# Mutating an antibody Fv against ThiS

The target is the thiamine biosynthesis protein ThiS from Pseudomonadota.

Target sequence: MSDFITITLNGEHFSTAAQTTLSSLVEQLGMAQGRIAIERNREIVPRSEHAATALENGDVIEIVHAIGGG

Starting Fv, with heavy (HC) and light (LC) chains each numbered sequentially: VH: QVQLVQSGAEVKETGESLNISCKVSGNSNNKFWISWVRQMPGNGLEWMGRILLVISFINYRPSFQGHVTISADKSTSTAYLQWRSLKASDTAMYYCARSPLGPFPGEPSGNMLDIWGQGTMVTVSS VL: EIVMTQSPLTLPVTPGAPASISCRSSQSLVNKHGNIKLDWYLQKPGQSPQLLIYLVSNRASGVPDRFSGSGSGTDFTLKISRVEAEDVGVYYCMQSLELDDFGQGTRLEIK

Backbone model:
């Protein structure tokens, strides 16, 4: 309970563990192999930074298709 | 228990539109993928695409992209497969199937199709 | 897309005999955590497909222990130690590493 945060994921509330990274979230969602782009709080996070980007309570995350994604 | 209940069989003519549905019962959190799988008469299974219900994020197999539309209504936990203009080659059995998400961050989604709907037979006459 | 190739396409088996179905992928199915993303499905006559084995060797709930899976990398095998009449149907392997791709199916028949 105290180890959970709530983010907004593509406009929906989503509870996940504290210290969740973008890469661990993407893996849980089954999107790790896809061509996606991620914005955190309206800023694009390059794929190379996903593993180092820890989420915080109240973060606004947008996952979208990248060019050529499918 | 979770069940996937599909809409009934359809008999259509070429050029008509069609929307078939897959309703998920027994699970209201929408944290799973629904895949659509085609089986043409006498043939094997073909994965067409999937939708993550909680955020309506969609993947298509490239050969199906632009030919069908996958969508969902989160309030009813229902996924849809739609054709704007049917062809005789769309005659097939269509299944929906569920893939659960990973149980924790960092644990990958299984991507296996653990629960299947009963199928919707679509017959398109020319 | 990952091409999944099954053999044989039709497998006639005497009741009580063992059966073996091969599946080969066009590329490795090992993810970055070492899990091998290969599953098996059975479609009995007139029924929806059902999950039989996931992650190469784990039996889904309710699947008898006469079914077993094995393999590594790109080569996988489903074995039935003693075929029963209820095992008749089409068996599909499926890669689940990068979206999903089915093999063409193996029809198991009692001869």
């Amino acid at each position: 309970m105290s180890d959970f945060i709530t983010i907004t994921l593509n406009g929906e509330h989503f509870s996940t563990a504290a210290q969740t990274t973008l890469s661990s979230l993407v893996e849980q969602l089954g999107m790790a192999q896809g061509r996606i782009a991620i914005e955190r709080n309206r800023e694009i996070v390059p794929r190379s930074e996903h593993a180092a980007t820890a989420l915080e309570n109240g973060d606004v995350i947008e996952i979208v298709h990248a060019i050529g994604g499918g | 228990q979770v069940q996937l209940v599909q809409s009934g069989a359809e008999v259509k003519e070429t050029g008509e539109s069609l929307n078939i549905s897959c309703k998920v019962s027994g699970n209201s959190n929408n944290k799973f993928w629904i895949s659509w799988v085609r089986q043409m008469p006498g043939n094997g299974l073909e994965w067409m695409g999937r939708i993550l219900l909680v955020i309506s994020f969609i993947n298509y197999r490239p050969s199906f992209q632009g030919h069908v539309t996958i969508s969902a209504d989160k309030s009813t936990s229902t996924a849809y497969l739609q054709w704007r203009s049917l062809k005789a080659s769309d005659t097939a059995m269509y299944y929906c199937a569920r893939s659960p998400l990973g149980p924790f961050p960092g644990e990958p989604s299984g991507n296996m199709l653990d629960i299947w709907g009963q199928g919707t037979m679509v017959t398109v006459s020319s | 897309e990952i091409v999944m190739t099954q053999s044989p396409l039709t497998l006639p088996v005497t009741p009580g005999a063992p059966a073996s179905i091969s599946c080969r992928s066009s590329q490795s199915l090992v993810n970055k955590h070492g899990n091998i993303k290969l599953d098996w499905y059975l479609q009995k006559p007139g029924q929806s497909p059902q999950l039989l084995i996931y992650l190469v060797s784990n039996r889904a709930s309710g699947v008898p222990d006469r079914f077993s899976g094995s393999g590594s990398g790109t080569d996988f095998t489903l074995k039935i130690s003693r075929v029963e009449a209820e095992d008749v149907g089409v068996y599909y392997c499926m890669q689940s590493l990068e979206l999903d791709d089915f093999g063409q199916g193996t029809r198991l028949e009692i001869k």

Every structure here is a computer model, and every binding outcome is predicted from those models, not measured.

## HC CDR3 and the target helix

Step 1 mutates HC Gly102 to Ala and HC Pro103 to Asp. The glycine's backbone hydrogen-bonds to target Gln28, which the proline only grazes (residues without a chain label are the target's). The pair is predicted to stabilize the complex and becomes the parent. HC Ala102 keeps the bonds and adds packing against Gln28, while HC Asp103 stays peripheral. The methyl group may fill a gap, though neither mutation is tested alone.

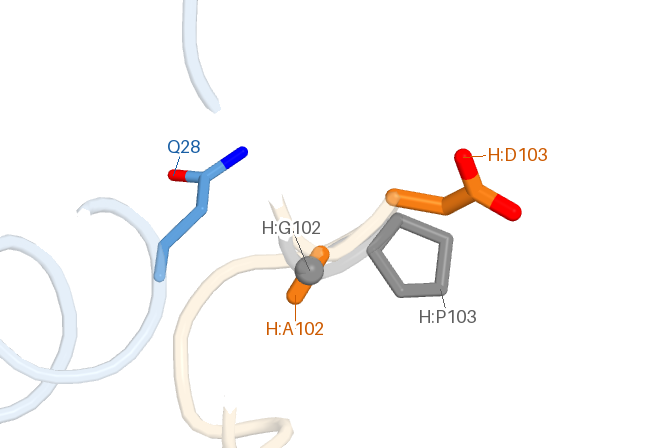
HC Gly102 to Ala and Pro103 to Asp beside Gln28, with old side chains gray, new ones orange and target residues blue. Here and below, any dashes link polar atoms that lie close in one sampled model; the text goes by what most predictions agree on, which may be fewer bonds.

Step 2 changes HC Ala102 to Pro and HC Phe104, which brushes Gln28, to Leu. This is predicted to be harmless but no improvement, so the parent stays. Proline, lacking an amide hydrogen, loses the bond to Gln28's backbone, and neighboring bonds to Ser24 and Glu27 disappear. New contacts, including HC Leu104 against Phe4, may compensate.

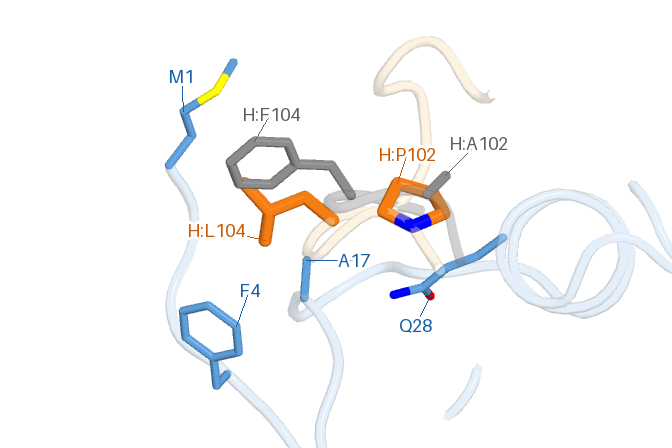
HC Ala102 to Pro and Phe104 to Leu, with Phe4, Ala17 and Gln28.

In step 3, HC Pro105 goes to Gln and LC Lys32 to Leu. The proline rests against Ala17, Thr20, Ser24 and Gln28, and the lysine forms a salt bridge with Glu27. The mutations are predicted to be harmful. Neither replacement holds a contact, and CDR3 loses backbone bonds along the helix, perhaps because the ring kept the loop in shape.

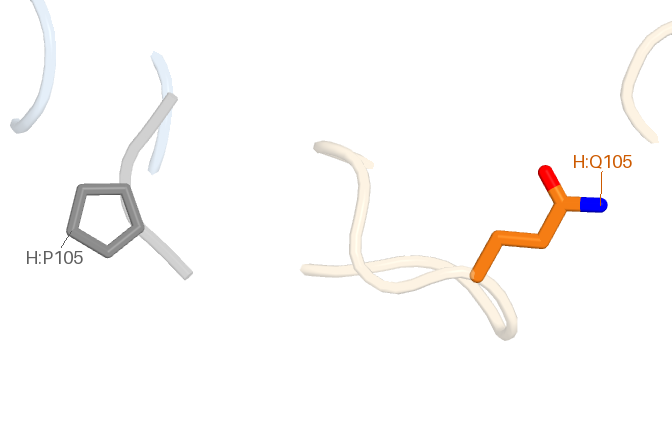
HC Pro105 to Gln, with the old binder laid onto the new pose and no target residue near enough to draw.

## The HC CDR1 and CDR2 surface and its CDR3 neighbors

Step 4 takes HC Arg50 to Ile and HC Phe57 to His. The arginine hydrogen-bonds to the Gly30 backbone, and the phenyl ring lies against Met31, Ile63, Val64 and His65. Together they are predicted to destabilize the complex severely. The model finds no reliable binding arrangement. Isoleucine cannot make that bond, and histidine probably suits the largely nonpolar patch poorly.

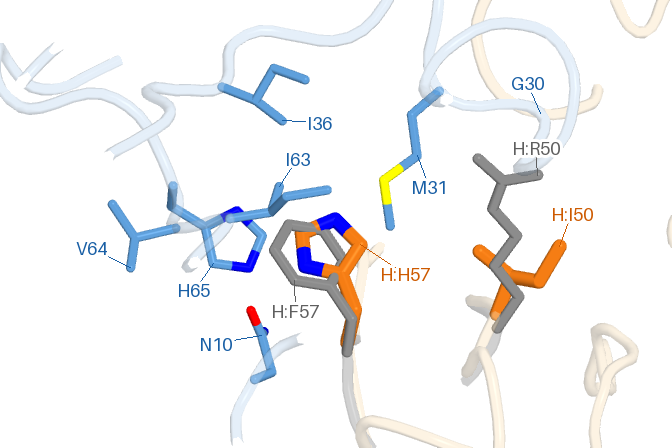
HC Arg50 to Ile and Phe57 to His laid onto the parent's pose, with Gly30, Met31, Ile63, Val64 and His65.

Step 5 combines HC Phe57 to Leu, on that same patch, with HC Gly106 to Ser, whose backbone bonds to that of Ser24. The result is predicted to be very harmful. HC Leu57 reaches only Met31, HC Ser106 makes no lasting contact, and CDR3 loses backbone bonds to Glu27 and Gln28. Leucine may be too small to cover the patch.

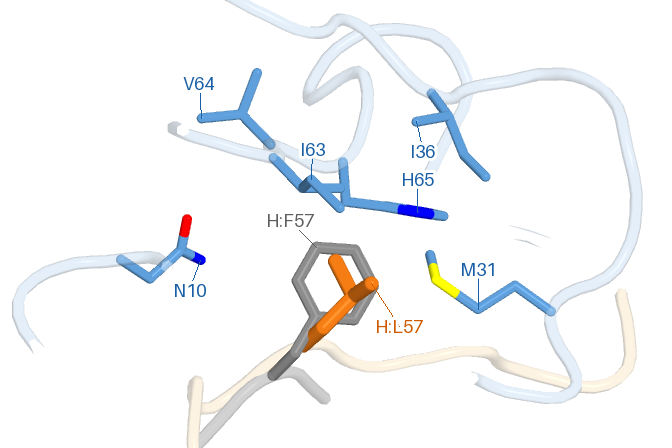
HC Phe57 to Leu, with Met31, Ile36, Ile63, Val64 and His65.

Step 6 pairs HC Gly106 to Ser with HC Trp33 to Leu. The tryptophan hydrogen-bonds to the Leu29 backbone and leans on Met31. Strong destabilization is predicted. HC Leu33, which has neither the indole NH nor the broad ring, merely skims Leu29. The same CDR3 bonds vanish as in step 5, so the serine may share the blame.

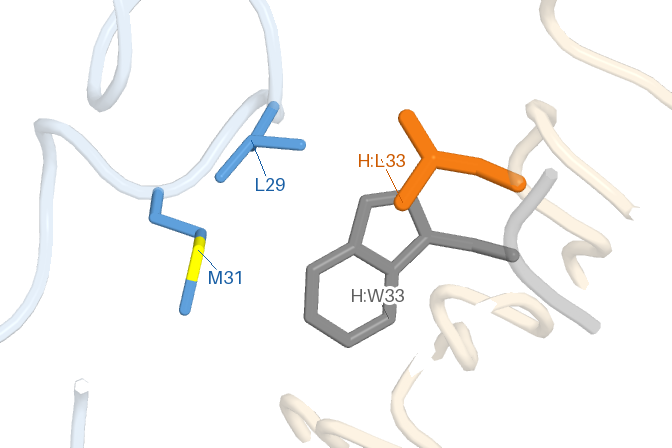
HC Trp33 to Leu, with Leu29 and Met31.

Step 7 mutates HC Phe57 to Ile at the Met31 patch and HC Phe104 to Asn at the edge of Gln28. The pair is predicted to be highly harmful. HC Ile57 keeps Met31 and Ile63 but gives up Val64 and His65, and HC Ile58 loses its backbone bond to His65. HC Asn104 stays marginal. This site seems to need a large nonpolar ring, although each replacement comes with a second mutation.

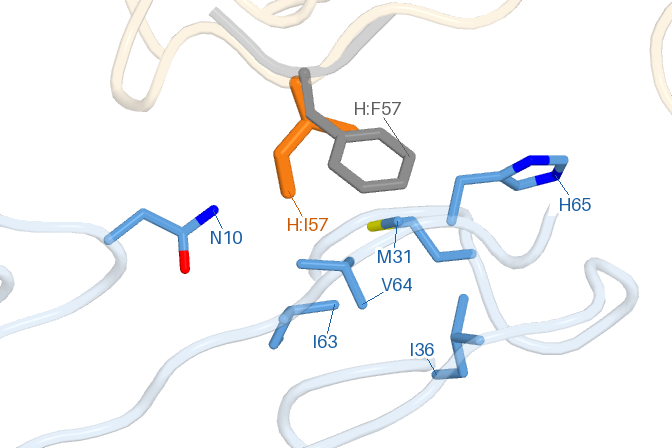
HC Phe57 to Ile, with Met31, Ile63, Val64 and His65.

## HC CDR3 along the helix

Step 8 changes HC Leu101, which sits against Leu29, to Arg, and HC Ala102, bonded to Gln28, to Thr. These are predicted to destabilize the complex greatly. The binder shifts, both new residues just brush Gln28, and HC Arg50 and HC Pro105 lose contacts. A charge on a hydrophobic spot could be responsible, as could a branched side chain crowding the backbone bonds.

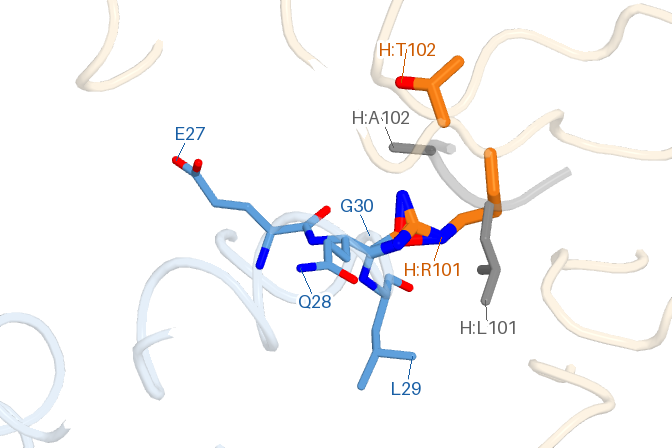
HC Leu101 to Arg and Ala102 to Thr, with Glu27 through Gly30.

Step 9 makes one mutation, HC Pro105 to Gly, removing the ring that meets Ala17, Thr20, Ser24 and Gln28. It is predicted to be harmful. Glycine holds no contact, and its neighbors lose bonds to Ser24 and Gln28. As with glutamine, the loop probably misses proline's fit and rigidity.

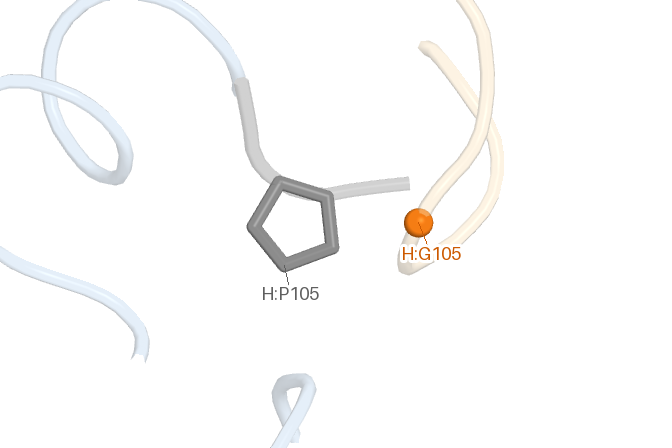
HC Pro105 to Gly, with the old binder laid onto the new pose and no target residue near enough to draw.

## Around Phe14 and Gln33

Step 10 mutates HC Val54 to Leu in CDR2, where the valine scarcely reaches Glu12. The mutation is predicted to be helpful and joins the parent. Leucine extends to Phe14, likely burying more nonpolar surface. Elsewhere, Gln33 gains hydrogen bonds from HC Arg50 and the backbones of LC Ser96 and LC Leu99, while the bonds from HC Gly106 to Ser24 and LC His33 to Glu27 are lost.

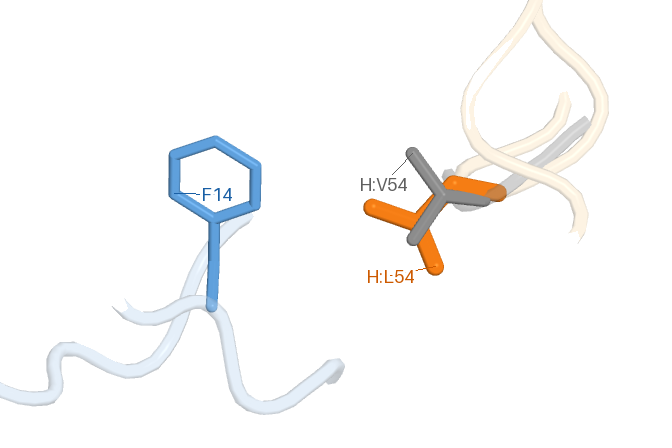
HC Val54 to Leu, with Phe14.

In step 11, HC Asn59, in slight contact with His65, becomes Arg. This is predicted to destabilize the complex sharply. Yet the arginine settles against Gln33, and LC Lys32 and LC His33 regain polar contacts with Glu27. The contacts do not explain the result.

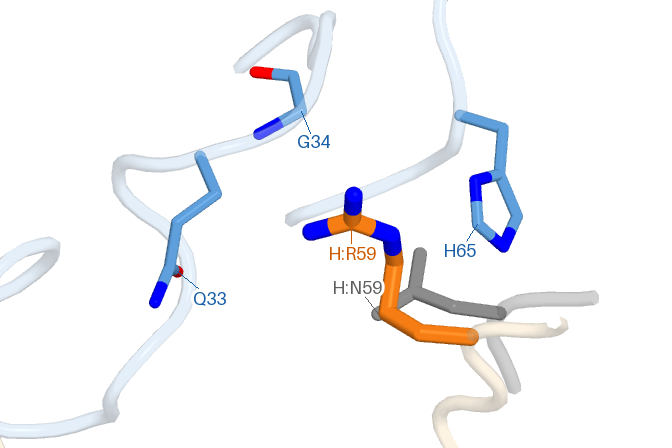
HC Asn59 to Arg, with Gln33, Gly34 and His65.

Step 12 combines HC Gly106 to Ser with LC Leu99 to Met. The glycine now only grazes Ser24, and the leucine's backbone bonds to Gln33. The pair is predicted to be harmless, without gain, and is not kept. The Gln33 hydrogen bonds lapse, while HC Phe104 meets Phe4. Serine may be tolerated because this parent has no Ser24 bond to lose.

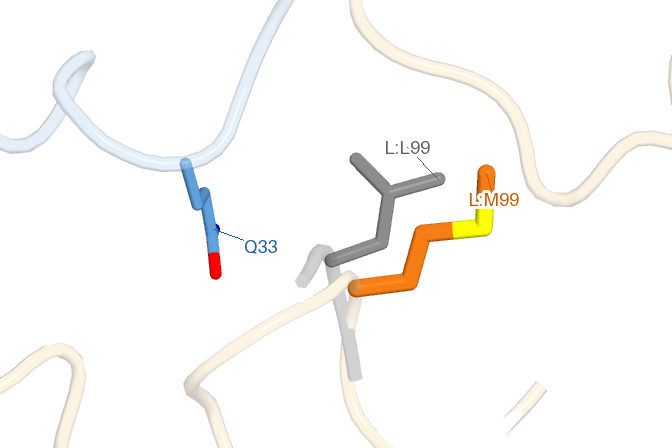
LC Leu99 to Met, with Gln33.

## Contacts along the target strands and the helix end

Step 13 changes HC Ile58 to Thr and HC Ser109 to Ala. The isoleucine's backbone bonds to His65, and the serine lightly touches Glu27, Gln28 and Gly30. The predicted effect is neutral, and the parent stands. HC Thr58 keeps the bond, as expected for a main-chain contact, and HC Ala109 remains loosely engaged.

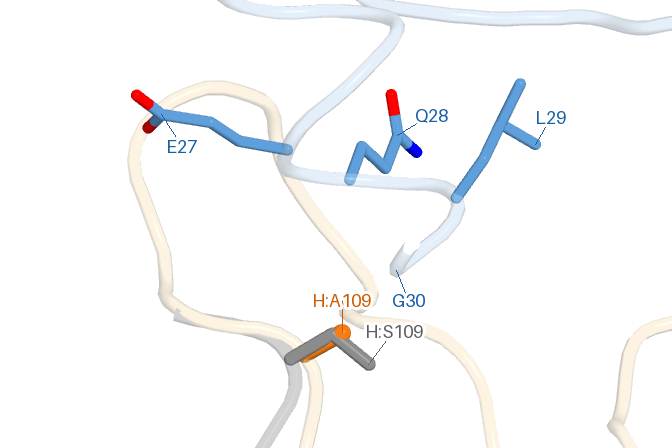
HC Ser109 to Ala, with Glu27 through Gly30.

Step 14 takes HC Leu101, against Leu29, to Ile, and LC Lys32, now hydrogen-bonded to Ser23, to Ser. The pair is predicted to stabilize the complex, and both mutations carry forward. HC Ile101 contacts Phe14 as well as Leu29, while LC Ser32 has no steady partner. HC Trp33 adds contact with Gly30, and HC Ile55 with Met31. Closer hydrophobic packing is a plausible cause, but the mutations are not separated.

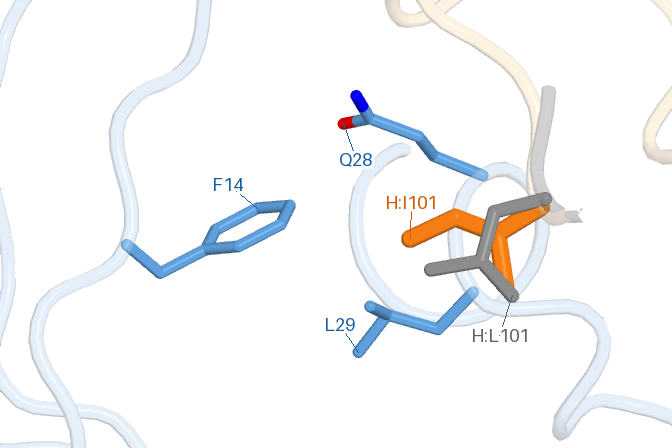
HC Leu101 to Ile, with Phe14, Gln28 and Leu29.

Step 15 mutates HC Ile55, which lies against Leu9, Asn10, Glu12 and Met31, to Phe. It is predicted to be harmless but no better, leaving the parent unchanged. The ring keeps these contacts except Glu12, suggesting that extra bulk fits but adds little.

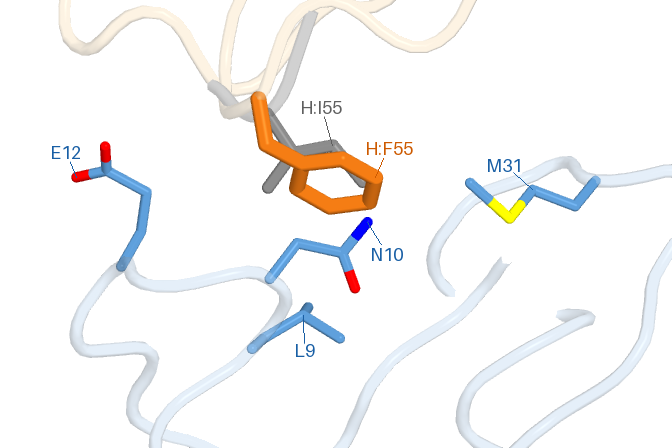
HC Ile55 to Phe, with Leu9, Asn10, Glu12 and Met31.

Step 16 changes HC Leu52 to Arg and HC Ser109 to Gly. The leucine skims Leu29 and Met31, while in this parent the serine hydrogen-bonds to the backbones of Glu27, Gln28 and Gly30. The combination is predicted to be very harmful. No dependable complex emerges. Arginine may bring charge too near hydrophobic residues, and glycine may loosen the loop. Alanine's tolerance at HC 109 in an earlier parent suggests that losing the hydroxyl is not the whole explanation.

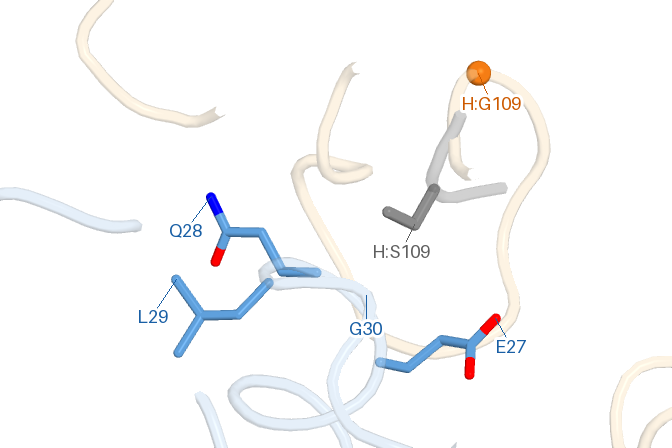
HC Ser109 to Gly laid onto the parent's pose, with Glu27 through Gly30.

## What ThiS wants from a binder

The best design comes from step 14 and carries HC Leu54, Ile101, Ala102 and Asp103, plus LC Ser32. It is predicted to bind far better than the start, with a confidently modeled interface.

Its sequence: VH: QVQLVQSGAEVKETGESLNISCKVSGNSNNKFWISWVRQMPGNGLEWMGRILLLISFINYRPSFQGHVTISADKSTSTAYLQWRSLKASDTAMYYCARSPIADFPGEPSGNMLDIWGQGTMVTVSS VL: EIVMTQSPLTLPVTPGAPASISCRSSQSLVNSHGNIKLDWYLQKPGQSPQLLIYLVSNRASGVPDRFSGSGSGTDFTLKISRVEAEDVGVYYCMQSLELDDFGQGTRLEIK

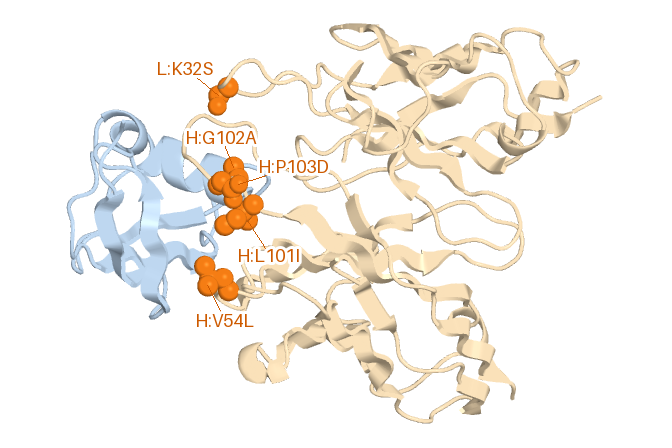
The final complex, with the target pale blue, the binder pale orange and side chains that differ from the start as orange spheres.

The predictions favor nonpolar coverage of Phe14, Leu29, Met31 and the strand around Ile63. That means leucine at HC 54, isoleucine at HC 101, phenylalanine at HC 57 and either isoleucine or phenylalanine at HC 55. They also favor keeping HC Trp33 and HC Arg50, which hydrogen-bond to the backbone at Leu29 and Gly30.

Along the helix, the models prefer a compact residue at HC 102 with its backbone bonded to Gln28, and proline at HC 105. The salt bridge from LC 32 to Glu27 appears dispensable.

They disfavor arginine at HC 59, smaller side chains at HC 33 or 57, and arginine beside the hydrophobic surface at HC 52 or 101, although only the first is shown by a lone mutation.